# Side-chain changes in a minibinder against a nuclear transport factor 2 family protein

The target was a nuclear transport factor 2 family protein from Actinomycetota.

Target sequence: MTQTTTPIVRPDPAGRRSAGRELLETLAARDFDRVLDCLETDATMRALLPSGPAEFHGAIQIVENLRTWFGCAHEFEVLNGTFDEVGGRPHVTWRFRLHPTPWGDDAWHVIEQQAYLHDGERIASIDLLCSGFQPDGLS

Starting binder sequence: PPETEDEALDELIDTIGQRGDDLIAEYRARAGGPEANNFTAEEKARLKRLNAEFWRESERIQRRFRAQ

Predicted structure:
């Protein structure tokens, strides 16, 4: 057991729930059932990926895609995560270090994503920016 | 010019998304249909460069509005 990361998500001590904060925390824990609970059933995601734009319709499809990106890694480190609001719009970022990639490359990779949300009690839409999986070359 | 970070990001996402959709449509027309995905190495590289441009522009927007 070699978890070396510190917790990077700062909880709101006032106990207020924010769907964006819950998304960050549950995704960083790879608790995909609880990630699903953050989303409206009919939530949508538009992702700008290195392979081009992609759209996902419905919470199930969104979560299965997140599971594909992050769920198969044998080692998974949370390097950073932030939550803030930009013009009233929640903005969540995460940076993960993991291997293997979804395509089976055993080298450590880093991926960073930014999520701009529209939410009420749950997330209704996500606009996602993705760095792609970048080799974390030094070892 | 956009007056808030949210407006700037909406413009960026829509603009780059449209450019990406246009490129994919162009490449699918060359490759033989609307579901074709056998893009050339150069076509894939252009999509990757567009994504990198998008990432850099998002960082510039953050610096502009958070630095005032």
């Amino acid at each position: 057991m070699t978890q070396t990361t510190t917790p990077i998500v700062r909880p709101d001590p006032a106990g207020r729930r924010s769907a964006g904060r819950e998304l960050l925390e549950t995704l960083a824990a790879r608790d995909f059932d609880r990630v699903l609970d953050c989303l409206e059933t009919d939530a949508t995601m538009r992702a700008l990926l290195p392979s081009g734009p992609a759209e996902f319709h419905g919470a199930i499809q969104i979560v299965e895609n997140l599971r594909t990106w992050f769920g198969c890694a044998h080692e998974f480190e949370v390097l950073n995560g932030t939550f803030d609001e930009v013009g009233g719009r929640p903005h969540v970022t995460w940076r993960f270090r993991l291997h293997p990639t979804p395509w089976g490359d055993d080298a450590w990779h880093v991926i960073e994503q930014q999520a701009y949300l529209h939410d009420g009690e749950r997330i209704a839409s996500i606009d996602l920016l993705c760095s792609g999986f970048q080799p974390d070359g030094l070892s | 010019p956009p007056e808030t970070e949210d407006e700037a990001l909406d413009e960026l996402i829509d603009t780059i998304g449209q450019r990406g959709d246009d490129l994919i449509a162009e490449y699918r027309a060359r490759a033989g249909g609307p579901e074709a995905n056998n893009f050339t190495a150069e076509e894939k590289a252009r999509l990757k460069r567009l994504n990198a441009e998008f990432w850099r522009e998002s960082e510039r927007i953050q610096r502009r509005f958070r630095a005032q």

All structures and binding outcomes described here were computed by a predictive model, and none was measured.

1. The first change was N51E, in the binder's second helix. N51 hydrogen-bonded to the target backbone at L48, L49 and C130 and lay against L49 and P50. The result was a predicted loss, and the starting binder remained the working design. The variant could not be placed reliably on the target. Asparagine's amide can donate hydrogen bonds, whereas charged glutamate only accepts them, which probably suited this backbone poorly.

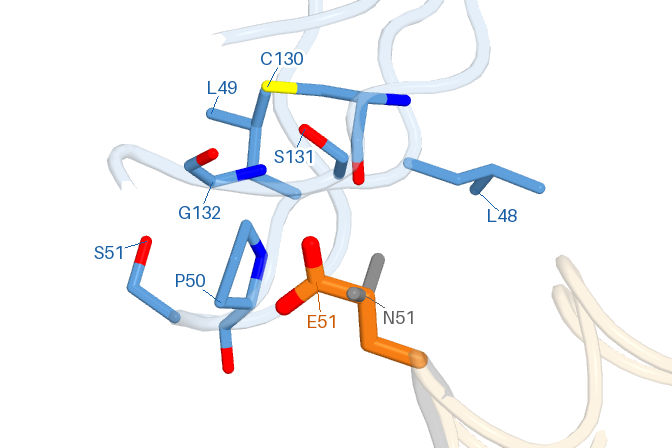
N51E overlaid on the earlier pose near target L48, L49, P50 and C130, with the old side chain gray, the new one orange and target residues blue. These views use one predicted model apiece and draw its polar contacts as dashes; the discussion ignores those that don't recur across predictions.

2. L9E replaced a first-helix leucine that rested against target Y116. It came out behind in the prediction. No dependable binding arrangement emerged, plausibly because a charge is costly to bury where a hydrophobic side chain had covered an aromatic ring.

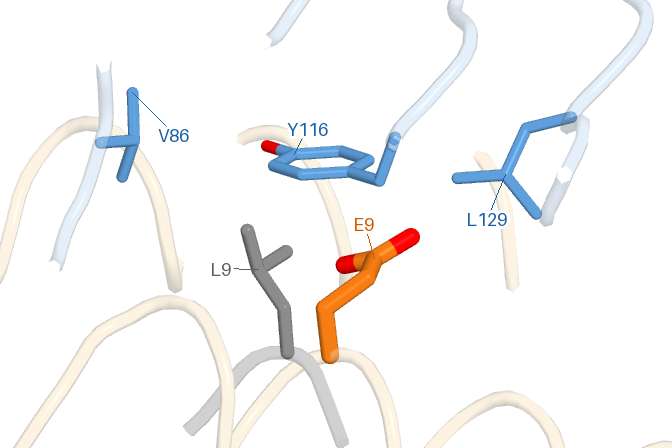
L9E with target V86, Y116 and L129.

3. N51F put an aromatic ring in place of the amide that bonded to the target backbone at L48, L49 and C130. A predicted loss followed, with the binder's placement uncertain. Phenylalanine is bulkier and, like glutamate, lacks a side-chain donor, suggesting that the site needed a compact hydrogen-bonding group.

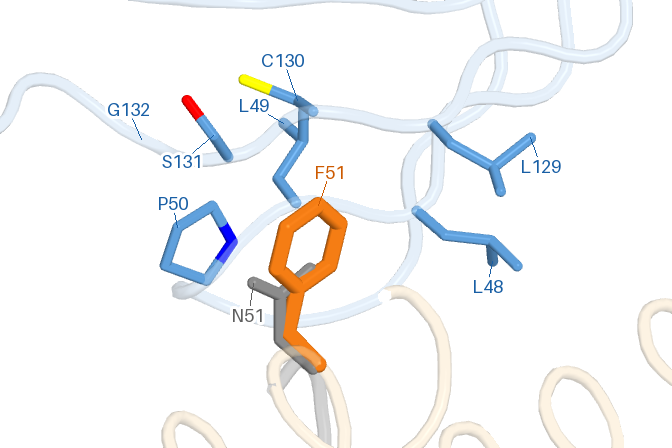
N51F overlaid on the earlier pose beside target L48, L49, P50 and C130.

4. R66A shortened a loop residue near the binder's C-terminus that formed a salt bridge with target D84. The prediction put it behind the working design and gave no trustworthy complex. Alanine cannot pair with a carboxylate, so the missing bridge was a likely cause.

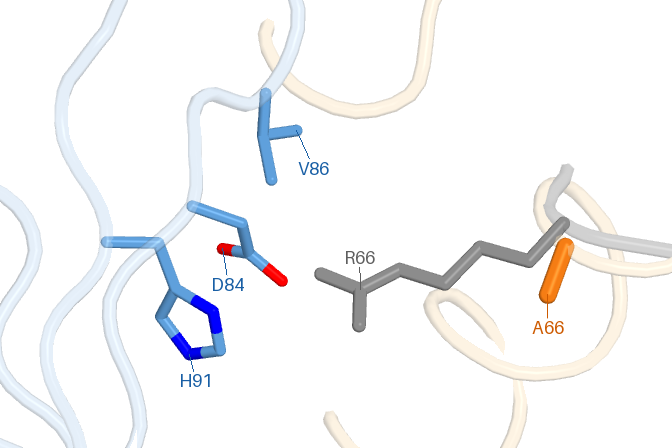
R66A overlaid on the earlier pose near target D84, V86 and H91.

5. A52R introduced a long, charged side chain at a second-helix position with no steady target contact. The predicted outcome was about level, and the change was not kept. Arginine found no lasting partner either, which probably explained the tolerance, although binder L9 picked up a contact with target R89.

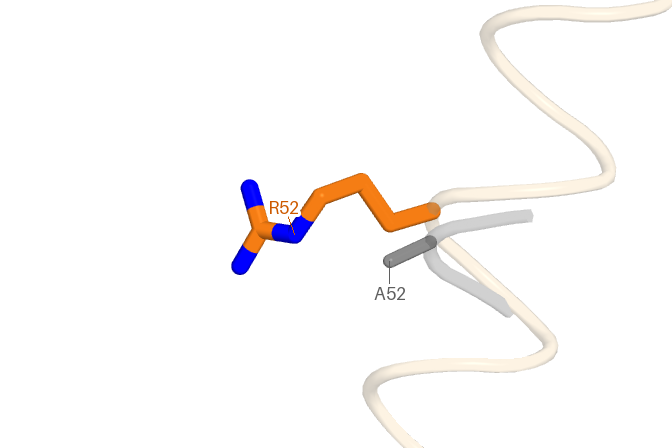
A52R, with no target residue close enough to be drawn.

6. E5Y altered a first-helix glutamate lying against target V86. It brought neither a predicted gain nor a loss, so E5 stayed. The tyrosine touched target V86, G87 and Y116 and hydrogen-bonded to Y116, while binder I16 reached target L48. However, binder N51 lost its bonds to the target backbone at L48 and L49, possibly offsetting these additions.

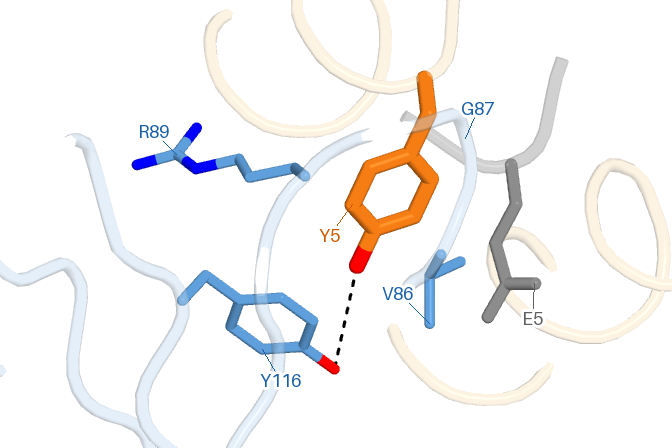
E5Y with target V86, G87, R89 and Y116.

7. I16Y enlarged a first-helix residue that had no consistent contact with the target. This variant came out ahead in the prediction and became the working design. Y16 only grazed target L48 and P53. The ring may have covered some hydrophobic surface, but such faint contacts did not fully explain the gain.

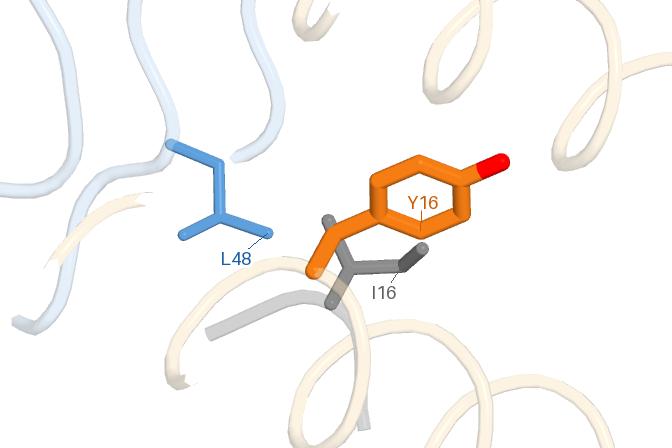
I16Y beside target L48.

8. N51E was tried again, now alongside Y16. In this working design, N51 lay against target L49 and P50 and hydrogen-bonded to the backbone of C130. The predicted loss was large, and no reliable complex was found. As before, exchanging a neutral donor for a charged acceptor was the likely problem.

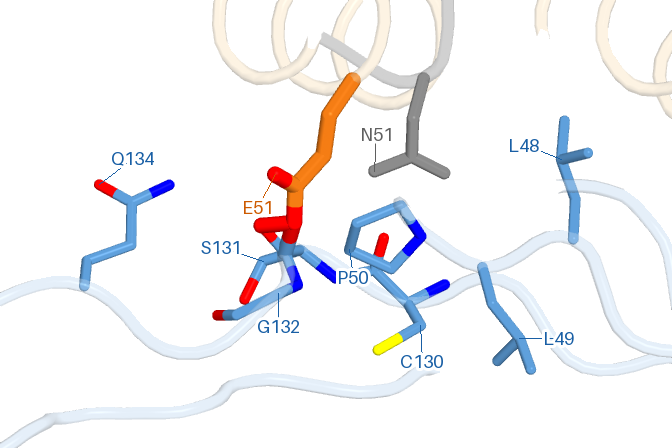
N51E with target L48, L49, P50, C130 and S131.

9. D21I replaced a first-helix aspartate that sat against target P53. It fell far behind in the prediction, leaving the binding arrangement unresolved. Isoleucine might seem a natural neighbour for proline, and the old contact alone did not explain the result.

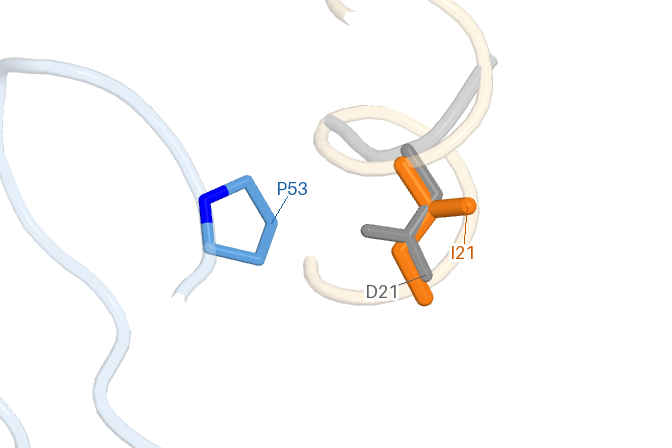
D21I overlaid on the earlier pose next to target P53.

10. L9Y exchanged the leucine touching target Y116 for an aromatic residue. The outcome was a large predicted loss, with no convincing placement of the binder. Since glutamate had also lost here, the position probably called for a nonpolar side chain of moderate size.

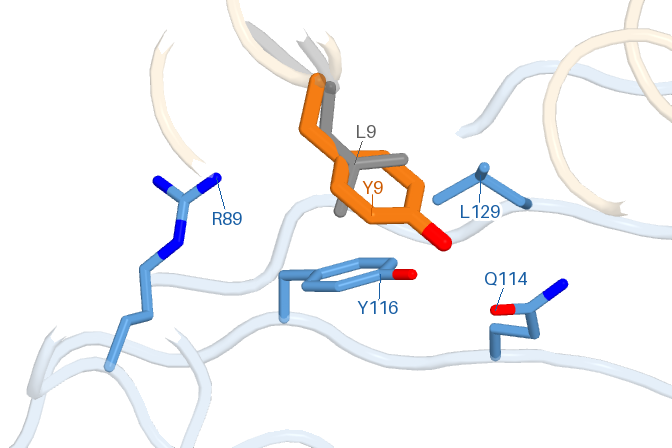
L9Y overlaid on the earlier pose among target R89, Q114, Y116 and L129.

11. R66Y changed the loop arginine, which now hydrogen-bonded to target H91 as well as pairing with D84. The variant came out behind in the prediction. Y66 held no steady target contact, suggesting that bulk and a hydroxyl could not replace the positive charge.

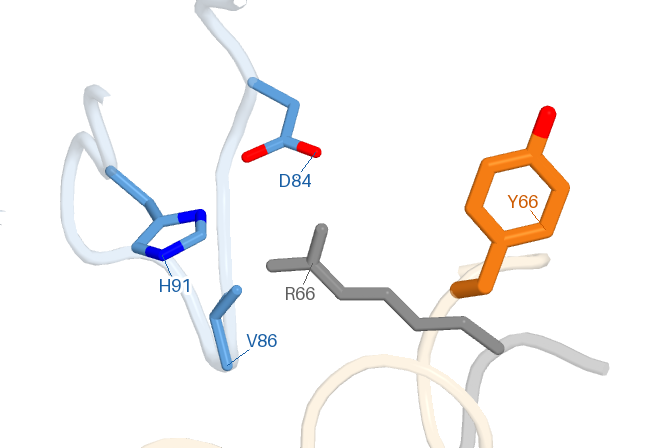
R66Y with target D84, V86 and H91.

12. W55Y put a smaller ring in the second helix, where tryptophan lay across target E112, Q114, L129, C130 and S131. The prediction was essentially unchanged, and W55 was retained. Tyrosine still rested on target Q114, L129, C130 and S131 and formed hydrogen bonds to E112 and Q114. These bonds may have compensated for its smaller surface.

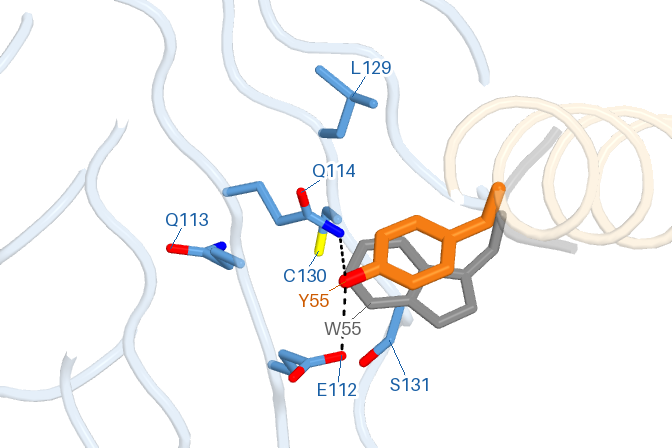
W55Y with target E112, Q114, L129, C130 and S131.

13. R66N substituted a short, neutral amide for the arginine that engaged target D84 and H91. This gave a predicted loss. N66 had no lasting partner on the target. Together, alanine, tyrosine and asparagine pointed to a need for arginine's combination of reach and charge.

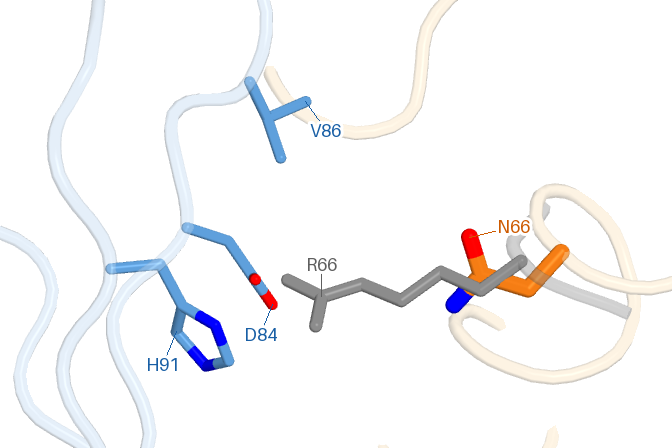
R66N with target D84, V86 and H91.

14. I13F altered a first-helix isoleucine that contacted target D127 and L129. It produced a predicted gain, and F13 joined Y16 in the working design. The ring lay against target R46, L48, D127 and L128, although binder I24 lost contact with target G52. A broad, flat side chain probably covered these target strands more fully.

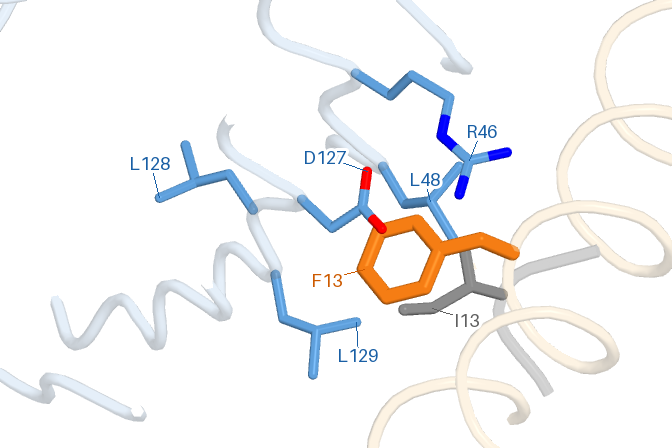
I13F with target R46, L48, D127, L128 and L129.

15. K48Y replaced a second-helix lysine that only brushed target P50. The prediction placed it far behind. Tyrosine made fuller contact with that proline, but binder N51 no longer rested against target L49. The ring may have won its own contact by disturbing a more valuable neighbour.

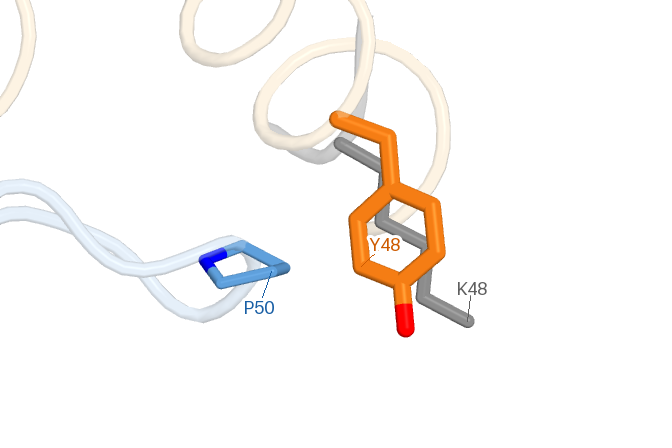
K48Y beside target P50.

16. G20S added a small side chain where the first helix lightly touched target P53. A predicted loss resulted. Serine made only marginal contact with target G52 and P53, and binder N51 again lost its contact with target L49. There may have been too little room beside this target loop even for serine.

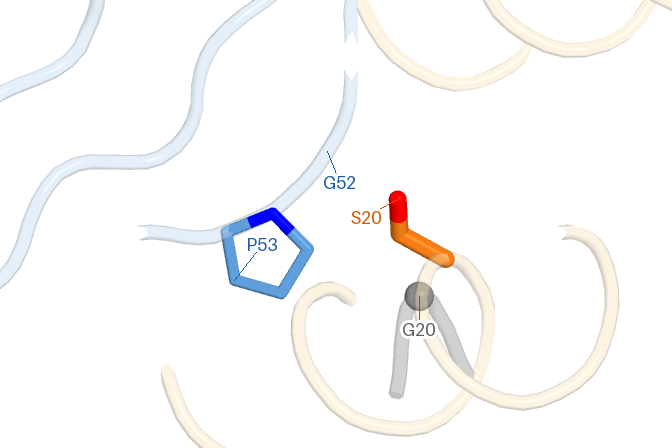
G20S with target G52 and P53.

17. F54A removed a second-helix ring that sat against target L48 and L129. The predicted gain was large, and the change was kept. Alanine scarcely reached either leucine, but binder Y16 now settled against target L48. One reading is that F13, Y16 and F54 had crowded the same patch, and removing a ring let the others fit. F54A was not tested without F13 and Y16, so its benefit may have depended on them.

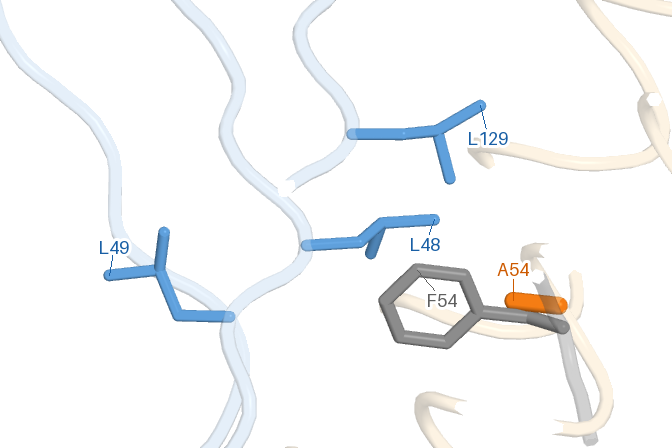
F54A with target L48, L49 and L129.

The best design overall carried I13F, I16Y and F54A. It came out far ahead of the starting binder in the prediction, with a confidently modelled interface.

Final binder sequence: PPETEDEALDELFDTYGQRGDDLIAEYRARAGGPEANNFTAEEKARLKRLNAEAWRESERIQRRFRAQ

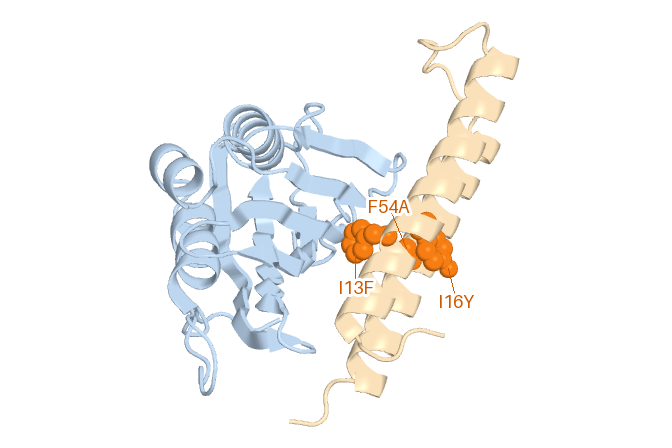
The final complex, with the target pale blue, the binder pale orange and the side chains changed by I13F, I16Y and F54A as orange spheres.

Against this target, the predictions favored hydrophobic coverage of the strands around L48 and L129, supplied by aromatic residues at binder positions 13 and 16 together with a small residue at 54. Leucine suited binder position 9, against target Y116. At binder position 55, tryptophan and tyrosine served about equally over target Q114 and L129 to S131.

Among the polar contacts, the predictions favored a compact amide at binder position 51, bonding to the target backbone at L49 and C130, and arginine at binder position 66, reaching target D84 and H91. The final model also paired binder D6 with target R89, binder D10 and D14 with target R46, and binder Q62 with target Q114 and Y116, although no trial tested those positions.

On the binder, the predictions argued against glutamate or an aromatic ring at 9 or 51, neutral replacements at 66, and isoleucine at 21. They also favored keeping binder G20 and K48, where serine and tyrosine, respectively, added bulk beside the target's P50 to P53 segment and came out behind.